# Substitutions in a minibinder against a Nitrospira response regulator

An arginine stood out on one helix of the target, a response regulator from Nitrospira sp., offering a charged tip for salt bridges and a long stem for packing. The structures and binding changes described here were all computational predictions, not laboratory observations.

Target sequence: MMSGYEKHVLVADNEKLVGRRLADHPVARHIAVVAVTDGLQALRELHHHHFDAVIAVPHLRYLDGFDLLCQCHLVWPQLPVIFISGNLLDDVGPAMAQGAYACLHKSVDTVKLIHVLSEAIARPGDPRSSQVDMLSDMLEAQQRWAVCATDTE

Starting 94-residue minibinder: EEEEEEEEEEEEEGGEGRARRLLRKIFMYKKLMKKQVRGVEQFVRDYEEEKGDDSDDEEEFIETLADFFLILFQQWERMQELIRALRRLLRRAQ

In silico complex, binder last:
């Protein structure tokens, strides 16, 4: 697609809160939000339209958020999915194991959410991105592993 | 030590590893389709319990339902492609 366009984000949230937060925020005016309240409609939208990212919550009617995440990872592996949960302790592990880009608490600041969303859409994997950024990411992952090992022991 | 052309995503997998990955994807498609069917069944049940006599509501319901069956058919076709790929891989191992 070579024409200029805004970014398209699908928000699957049974409470309609996350999509409204993004649509109403001036920093997110470059983001076109499509909000759905159940997992089957989310799947329908994904099959009909191109999206640059998905935001999903765990509890959706008909097809829950974990099943939607798994579907996205299986069918659209390059599509970043941000999971928003009121219970991070229970949900972070499964969400990240199934390929979520990030798992954030539902109380996350809206500006922070937009920032994470923008990074997911941009992805540092662009070949013109510096190899320093990739190395920095690897070092941070190694440091997080080391910190977790010392913190829990 | 023979250099083997990778299909793309795997650098260190041999033929057995590729077969396992294909099998896992096939089972994942099957599991997801089963959950989607259950979701569609509940969607239909909810419509039947809450429907009025508005023909616009019925037309939208039918179009939505048709979309879900088309999605299921497309996913079934993708699963069949994976099965065919697995069969080709197993034939080469003979």
């Amino acid at each position: 697609m070579m024409s200029g366009y805004e970014k398209h984000v699908l928000v699957a949230d049974n409470e309609k809160l996350v999509g409204r937060r993004l649509a109403d925020h001036p920093v997110a005016r470059h983001i076109a939000v499509v909000a759905v309240t159940d997992g089957l409609q989310a799947l329908r939208e994904l099959h009909h339209h191109h999206f640059d990212a998905v935001i999903a919550v765990p509890h959706l009617r008909y097809l829950d958020g974990f099943d939607l995440l798994c579907q996205c990872h299986l069918v659209w592996p390059q599509l970043p999915v941000i999971f928003i949960s009121g219970n991070l302790l229970d949900d972070v592990g499964p969400a990240m194991a199934q390929g979520a880009y990030a798992c954030l608490h539902k109380s996350v600041d809206t500006v922070k959410l937009i920032h994470v969303l923008s990074e997911a859409i941009a992805r540092p994997g662009d070949p013109r991105s510096s190899q320093v950024d990739m190395l920095s990411d690897m070092l941070e992952a190694q440091q997080r592993w080391a910190v977790c090992a010392t913190d829990t022991e | 030590e023979e250099e083997e052309e990778e299909e793309e995503e795997e650098e260190e997998e041999g033929g057995e590893g590729r077969a396992r990955r294909l099998l896992r994807k096939i089972f994942m498609y099957k599991k997801l389709m089963k959950k989607q069917v259950r979701g569609v069944e509940q969607f239909v049940r909810d419509y039947e319990e809450e429907k009025g006599d508005d023909s616009d509501d019925e037309e939208e319901f039918i179009e939505t339902l048709a979309d879900f069956f088309l999605i299921l058919f497309q996913q079934w076709e993708r699963m069949q492609e994976l099965i065919r790929a697995l069969r080709r891989l197993l034939r080469r191992a003979q």

That arginine, Arg44, met Glu60, Thr64, Asp67, Phe68 and Ile71 on the binder's third helix. The binder's second helix ran from target Leu74, past target Asp67, to target Arg61 and Tyr62. Each step modified the best design so far, the incumbent, and was compared with it.

1. The binder received glutamate in place of Tyr29, valine in place of Ile71 and leucine in place of Gln75. Predicted affinity decreased sharply. Glu29 lost target Val75, the shorter Val71 kept target His47 but lost Leu43 and Arg44, and Leu75 could not hydrogen-bond to target Gln71. The starting design remained the incumbent.

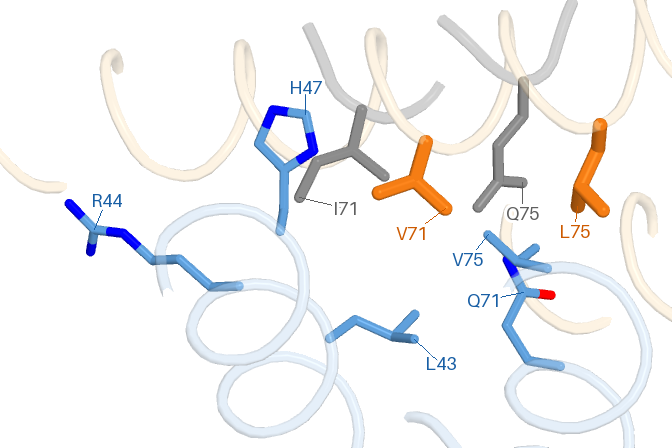
Valine in place of Ile71 and leucine in place of Gln75, with old side chains gray, new ones orange, and target Leu43, Arg44, His47 and Gln71 blue. Throughout, dashed lines are the polar contacts of just the one model drawn; only those that persist from model to model count as bonds in the text.

2. With glycine in place of Asp46, proline in place of Glu60 and phenylalanine in place of Ile71, the binder was predicted to bind far worse. Phe71 kept isoleucine's partners, but salt bridges to target Arg61 and Arg44 disappeared with the two acids. Glycine and proline may also have unsettled their helices.

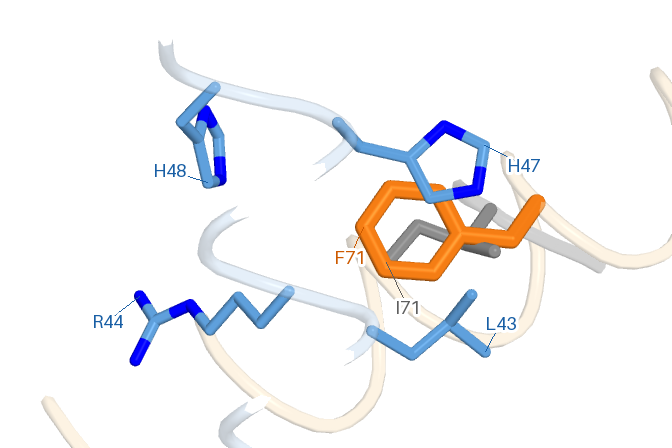
Phenylalanine in place of Ile71, beside target Leu43, Arg44 and His47.

3. Histidine in place of Leu32, arginine in place of Glu63 and lysine in place of Phe68 were together expected to hurt badly. No reliable binding position emerged. Leu32 had lain against target Cys70 and Gln71, and Phe68 against target Leu40 and Arg44, so both binder helices plausibly lost hydrophobic packing.

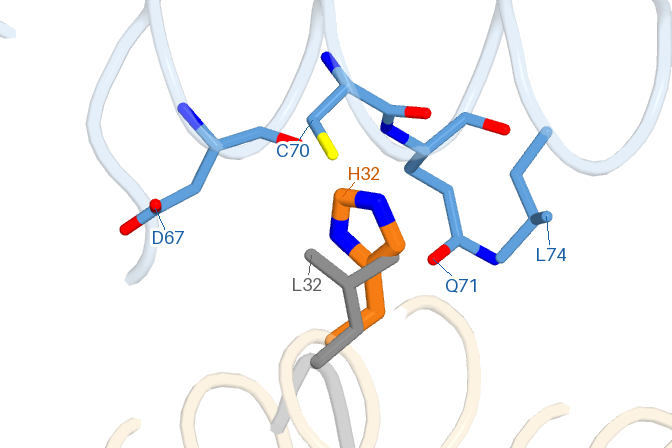
Histidine in place of Leu32, overlaid on the earlier pose near target Cys70 and Gln71.

4. Next came alanine in place of Val40, glutamate in place of Asp46 and glutamine in place of Ile71, a set predicted to be severely damaging. The binder could not be placed with confidence. Smaller or more polar side chains may have covered target Leu40 and Leu43 poorly.

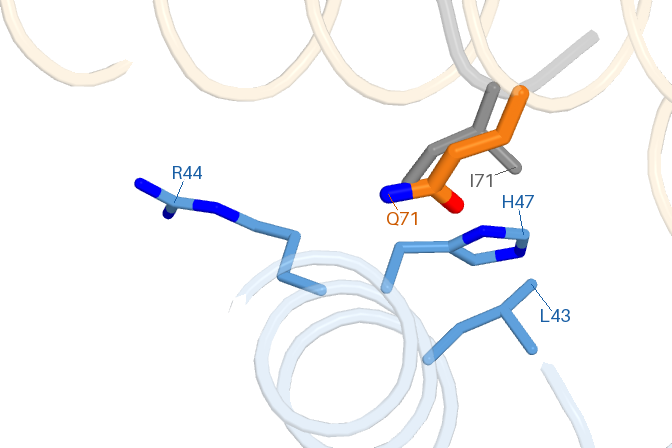
Glutamine in place of Ile71, with target Leu43, Arg44 and His47.

5. With serine in place of Lys35, tyrosine in place of Thr64 and asparagine in place of Ile71, predicted affinity decreased. Ser35 reduced the salt bridge with target Asp67 to a hydrogen bond, and Asn71 retained only target His47. Tyr64 reached target Leu40, Arg44 and the Gln41 backbone, but perhaps crowded out binder Phe68, which lost its packing.

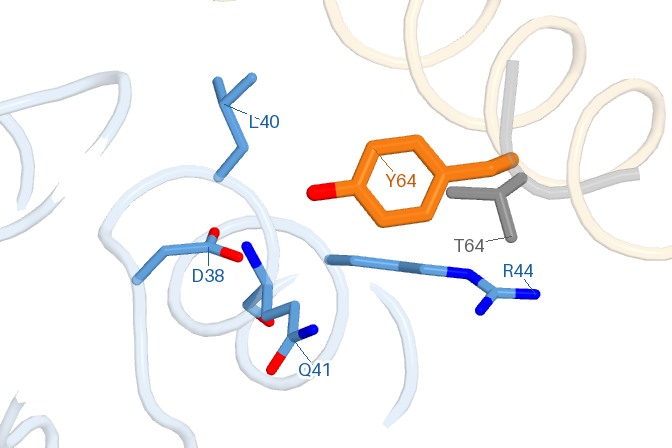
Tyrosine in place of Thr64, near target Leu40, Gln41 and Arg44.

6. Tryptophan in place of Met28, methionine in place of Phe43 and arginine in place of Thr64 were predicted to be tolerated, without displacing the incumbent. Trp28, like methionine, only grazed the target, while Met43 kept target Tyr62 and added Leu40. That packing may have offset the positive charge Arg64 brought near target Arg44.

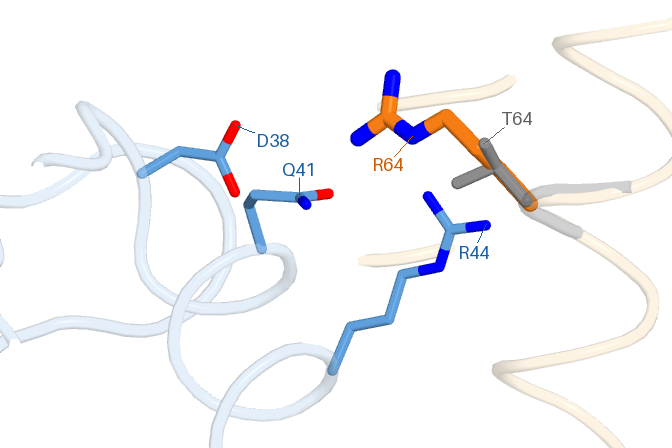
Arginine in place of Thr64, near target Asp38, Gln41 and Arg44.

7. A binder with tyrosine in place of Lys35, glutamate in place of Gly39 and isoleucine in place of Asp67 was predicted to bind much worse. Its docking was too uncertain to interpret. The side chains that had formed salt bridges with target Asp67 and Arg44 were gone, and Glu39 may have lacked room beside target Leu40 and Tyr62.

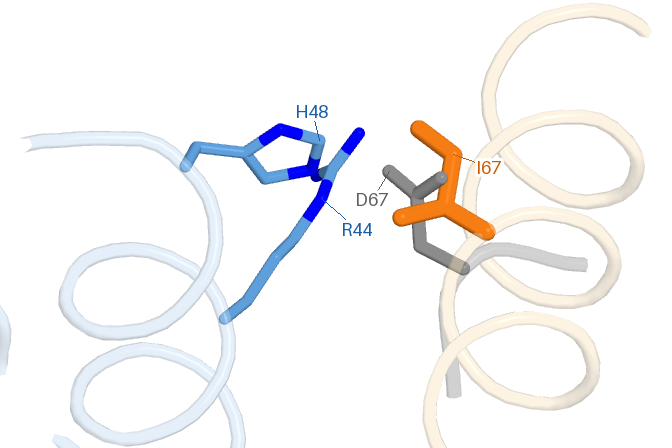
Isoleucine in place of binder Asp67, overlaid on the earlier pose beside target Arg44 and His48.

8. This step put leucine in place of Asp46, lysine in place of Thr64 and glutamate in place of Phe68. The combination was expected to hurt greatly. Leu46 still rested against target Tyr62 but lost the polar bonds to it and to Arg61. Lys64 merely brushed target Arg44, and Glu68 kept only target Leu40, a poor partner for a charge.

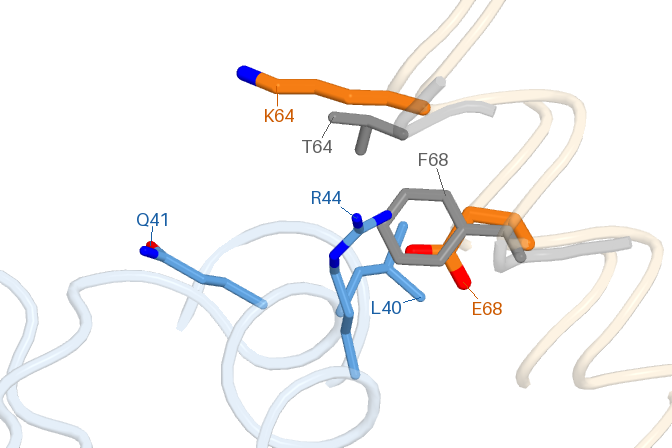
Glutamate in place of Phe68 and lysine in place of Thr64, with target Leu40, Gln41 and Arg44.

9. Leucine in place of Lys35, glutamate in place of Gln42 and leucine in place of Gln75 were predicted to be damaging. Glu42 stayed against target Tyr62. The leucines seemed likelier causes, since they gave up the salt bridge to target Asp67 and a hydrogen bond to target Gln71.

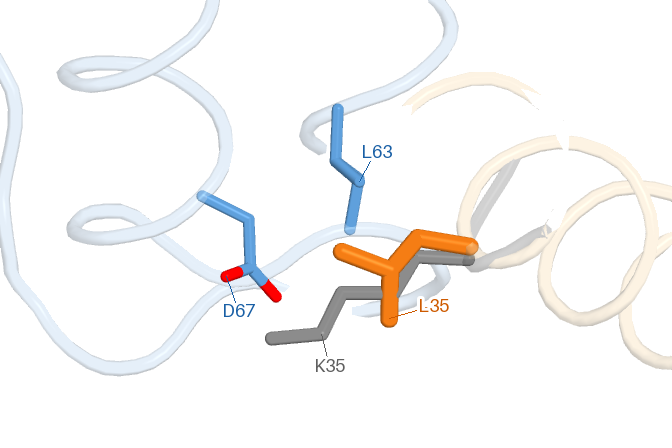
Leucine in place of Lys35, beside target Leu63 and Asp67.

10. Glutamine in place of Met28, isoleucine in place of Leu32 and arginine in place of Phe43 left predicted affinity about the same, and the incumbent stood. Gln28 and Ile32 both leaned on target Leu74, while Arg43 lay against target Leu40 and Tyr62. As with methionine earlier, a long side chain apparently could stand in for the ring.

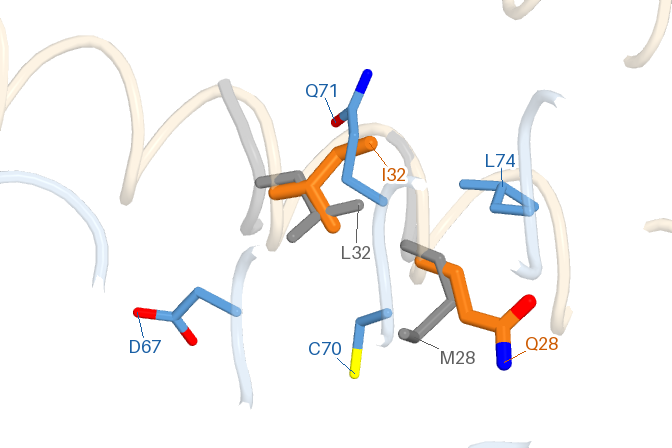
Isoleucine in place of Leu32 and glutamine in place of Met28, near target Cys70, Gln71 and Leu74.

11. Histidine in place of Met33, arginine in place of Lys35 and isoleucine in place of Gln36 were predicted to be advantageous, and all three entered the new incumbent. His33 made no lasting contact, and Arg35 preserved the salt bridge to target Asp67. Ile36 gave up a hydrogen bond to target Gln71 but touched target Leu63 as well as Leu43. A branched hydrocarbon plausibly suited those leucines, although its contribution was not isolated.

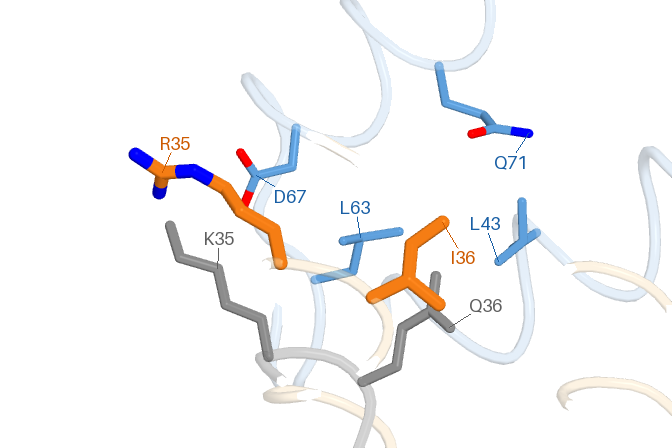
Isoleucine in place of Gln36 and arginine in place of Lys35, with target Leu43, Leu63, Asp67 and Gln71.

12. Aspartate in place of Glu8, arginine in place of Lys25 and aspartate in place of Phe68 were expected to make little difference and were not kept. Asp8 lay outside the interface, and Arg25 hydrogen-bonded to the backbone of target Leu74. Asp68 formed a salt bridge with target Arg44 while binder Asp67 lost its own, suggesting that one acid had simply taken over from another.

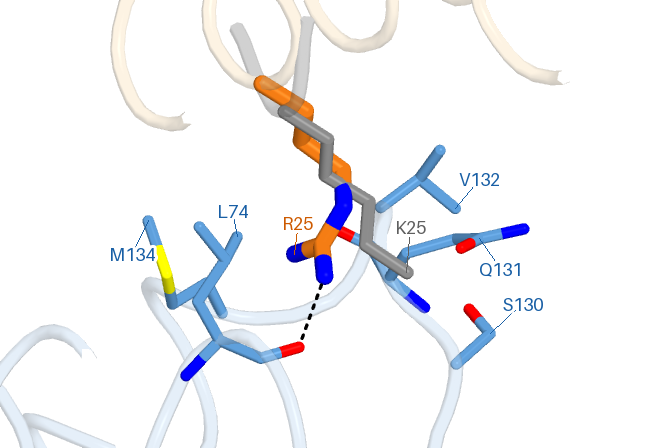
Arginine in place of Lys25, near target Leu74, Gln131 and Val132.

13. Given leucine in place of Arg35, arginine in place of Ile36 and tryptophan in place of Phe43, the binder was predicted to bind far worse. It shifted on the target, although Trp43 kept the same partners. Leu35 lost the salt bridge to target Asp67. Arg36 left target Leu63 and hydrogen-bonded to target Gln71, which lost its bond with binder Gln75.

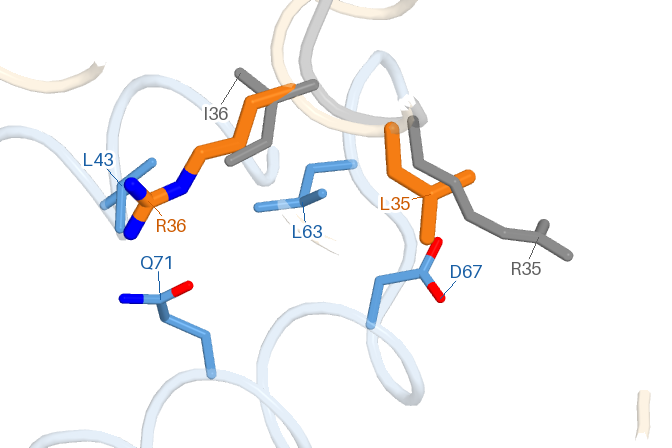
Arginine in place of Ile36 and leucine in place of Arg35, with the old binder overlaid on the new pose near target Leu43, Leu63, Asp67 and Gln71.

14. The binder then took lysine in place of Glu13, glutamine in place of Arg35 and glutamate in place of Asp67. Predicted affinity decreased. Lys13 had no stable partner, and Glu67 maintained the bonds to target Arg44 and His48. Suspicion therefore fell on neutral Gln35, which could hydrogen-bond to target Asp67 but not balance its charge. Binder Lys25 and Met28 also came off target Leu74.

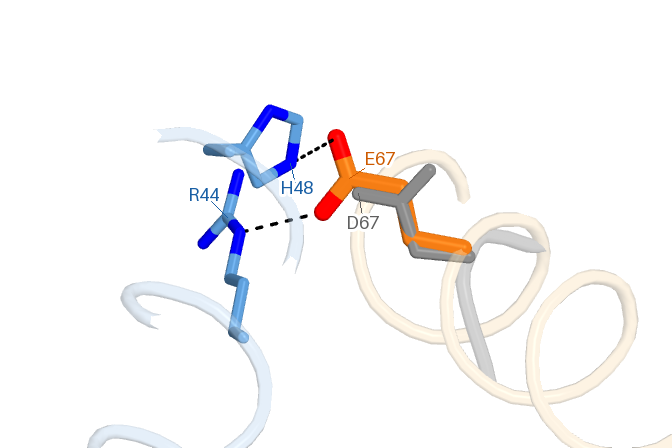
Glutamate in place of binder Asp67, with the old binder overlaid on the new pose beside target Arg44 and His48.

15. Aspartate in place of Glu5, alanine in place of Thr64 and asparagine in place of Gln75 were expected to help, and this variant became the incumbent. Asp5 stayed off the interface, and Asn75 kept the hydrogen bond to target Gln71. Ala64 lost a hydrogen bond to target Arg44 yet remained against it, while binder Phe68 regained that arginine. Binder Met28 and Asp67 added packing against target Cys70 and His48, respectively, so the shorter side chains may have allowed a closer fit.

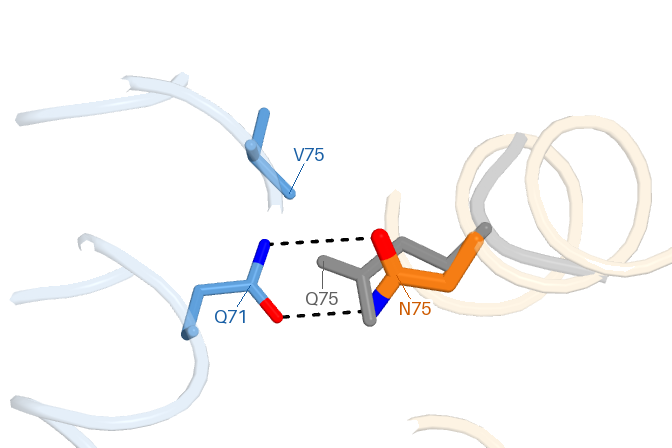
Asparagine in place of Gln75, with the old binder overlaid on the new pose near target Gln71 and Val75.

16. With leucine in place of Glu1, glutamate in place of Asp46 and tyrosine in place of Asp67, the binder was predicted to bind worse. Leu1 did not engage the target. Glu46 and Tyr67 kept hydrogen bonds to target Tyr62 and His48 but lost the salt bridges to target Arg61 and Arg44, a likely source of the decline. At position 46, the same charge on a longer side chain was apparently insufficient.

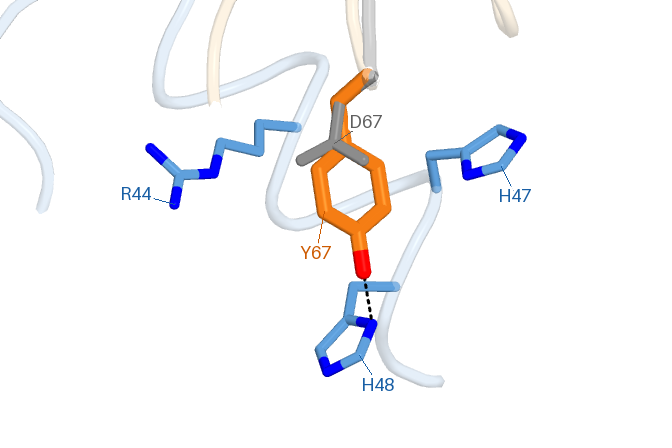
Tyrosine in place of binder Asp67, beside target Arg44, His47 and His48.

The best design came from step 15. It carried His33, Arg35 and Ile36 along with Asp5, Ala64 and Asn75, had a confidently modelled interface, and was predicted to bind far better than the start.

Final sequence: EEEEDEEEEEEEEGGEGRARRLLRKIFMYKKLHKRIVRGVEQFVRDYEEEKGDDSDDEEEFIEALADFFLILFQNWERMQELIRALRRLLRRAQ

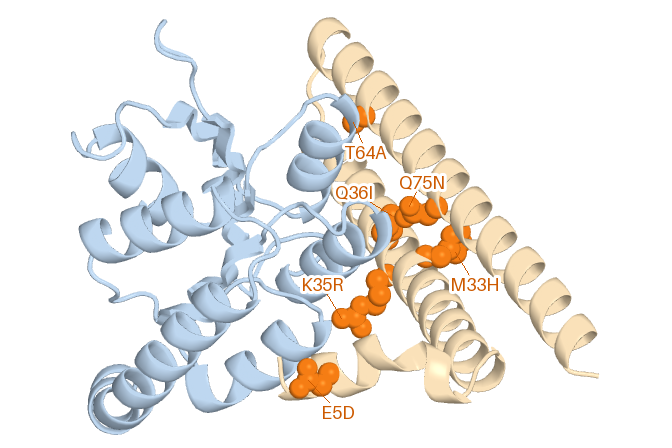
The final complex, with the target pale blue, the binder pale orange and side chains that differ from the start as orange spheres.

The predictions favored a hydrophobic center bordered by matched charges, though grouped substitutions made each preference an inference. In the center, binder Leu32, Ile36, Val40 and Ile71 covered target Cys70, Leu63, Leu40 and Leu43. Around them, the favored binder had a positive residue at 35 for target Asp64 and Asp67, aspartate at 46 for target Arg61 and Tyr62, acids at 60 and 67 and a small residue at 64 for target Arg44, and an amide at 75 for target Gln71. Binder positions 28 and 43 accepted several long side chains. The predictions argued against replacing binder Ile71 or Asp46, removing the charge at 35 or 67, or putting leucine at 75, since every variant that did so was expected to bind worse.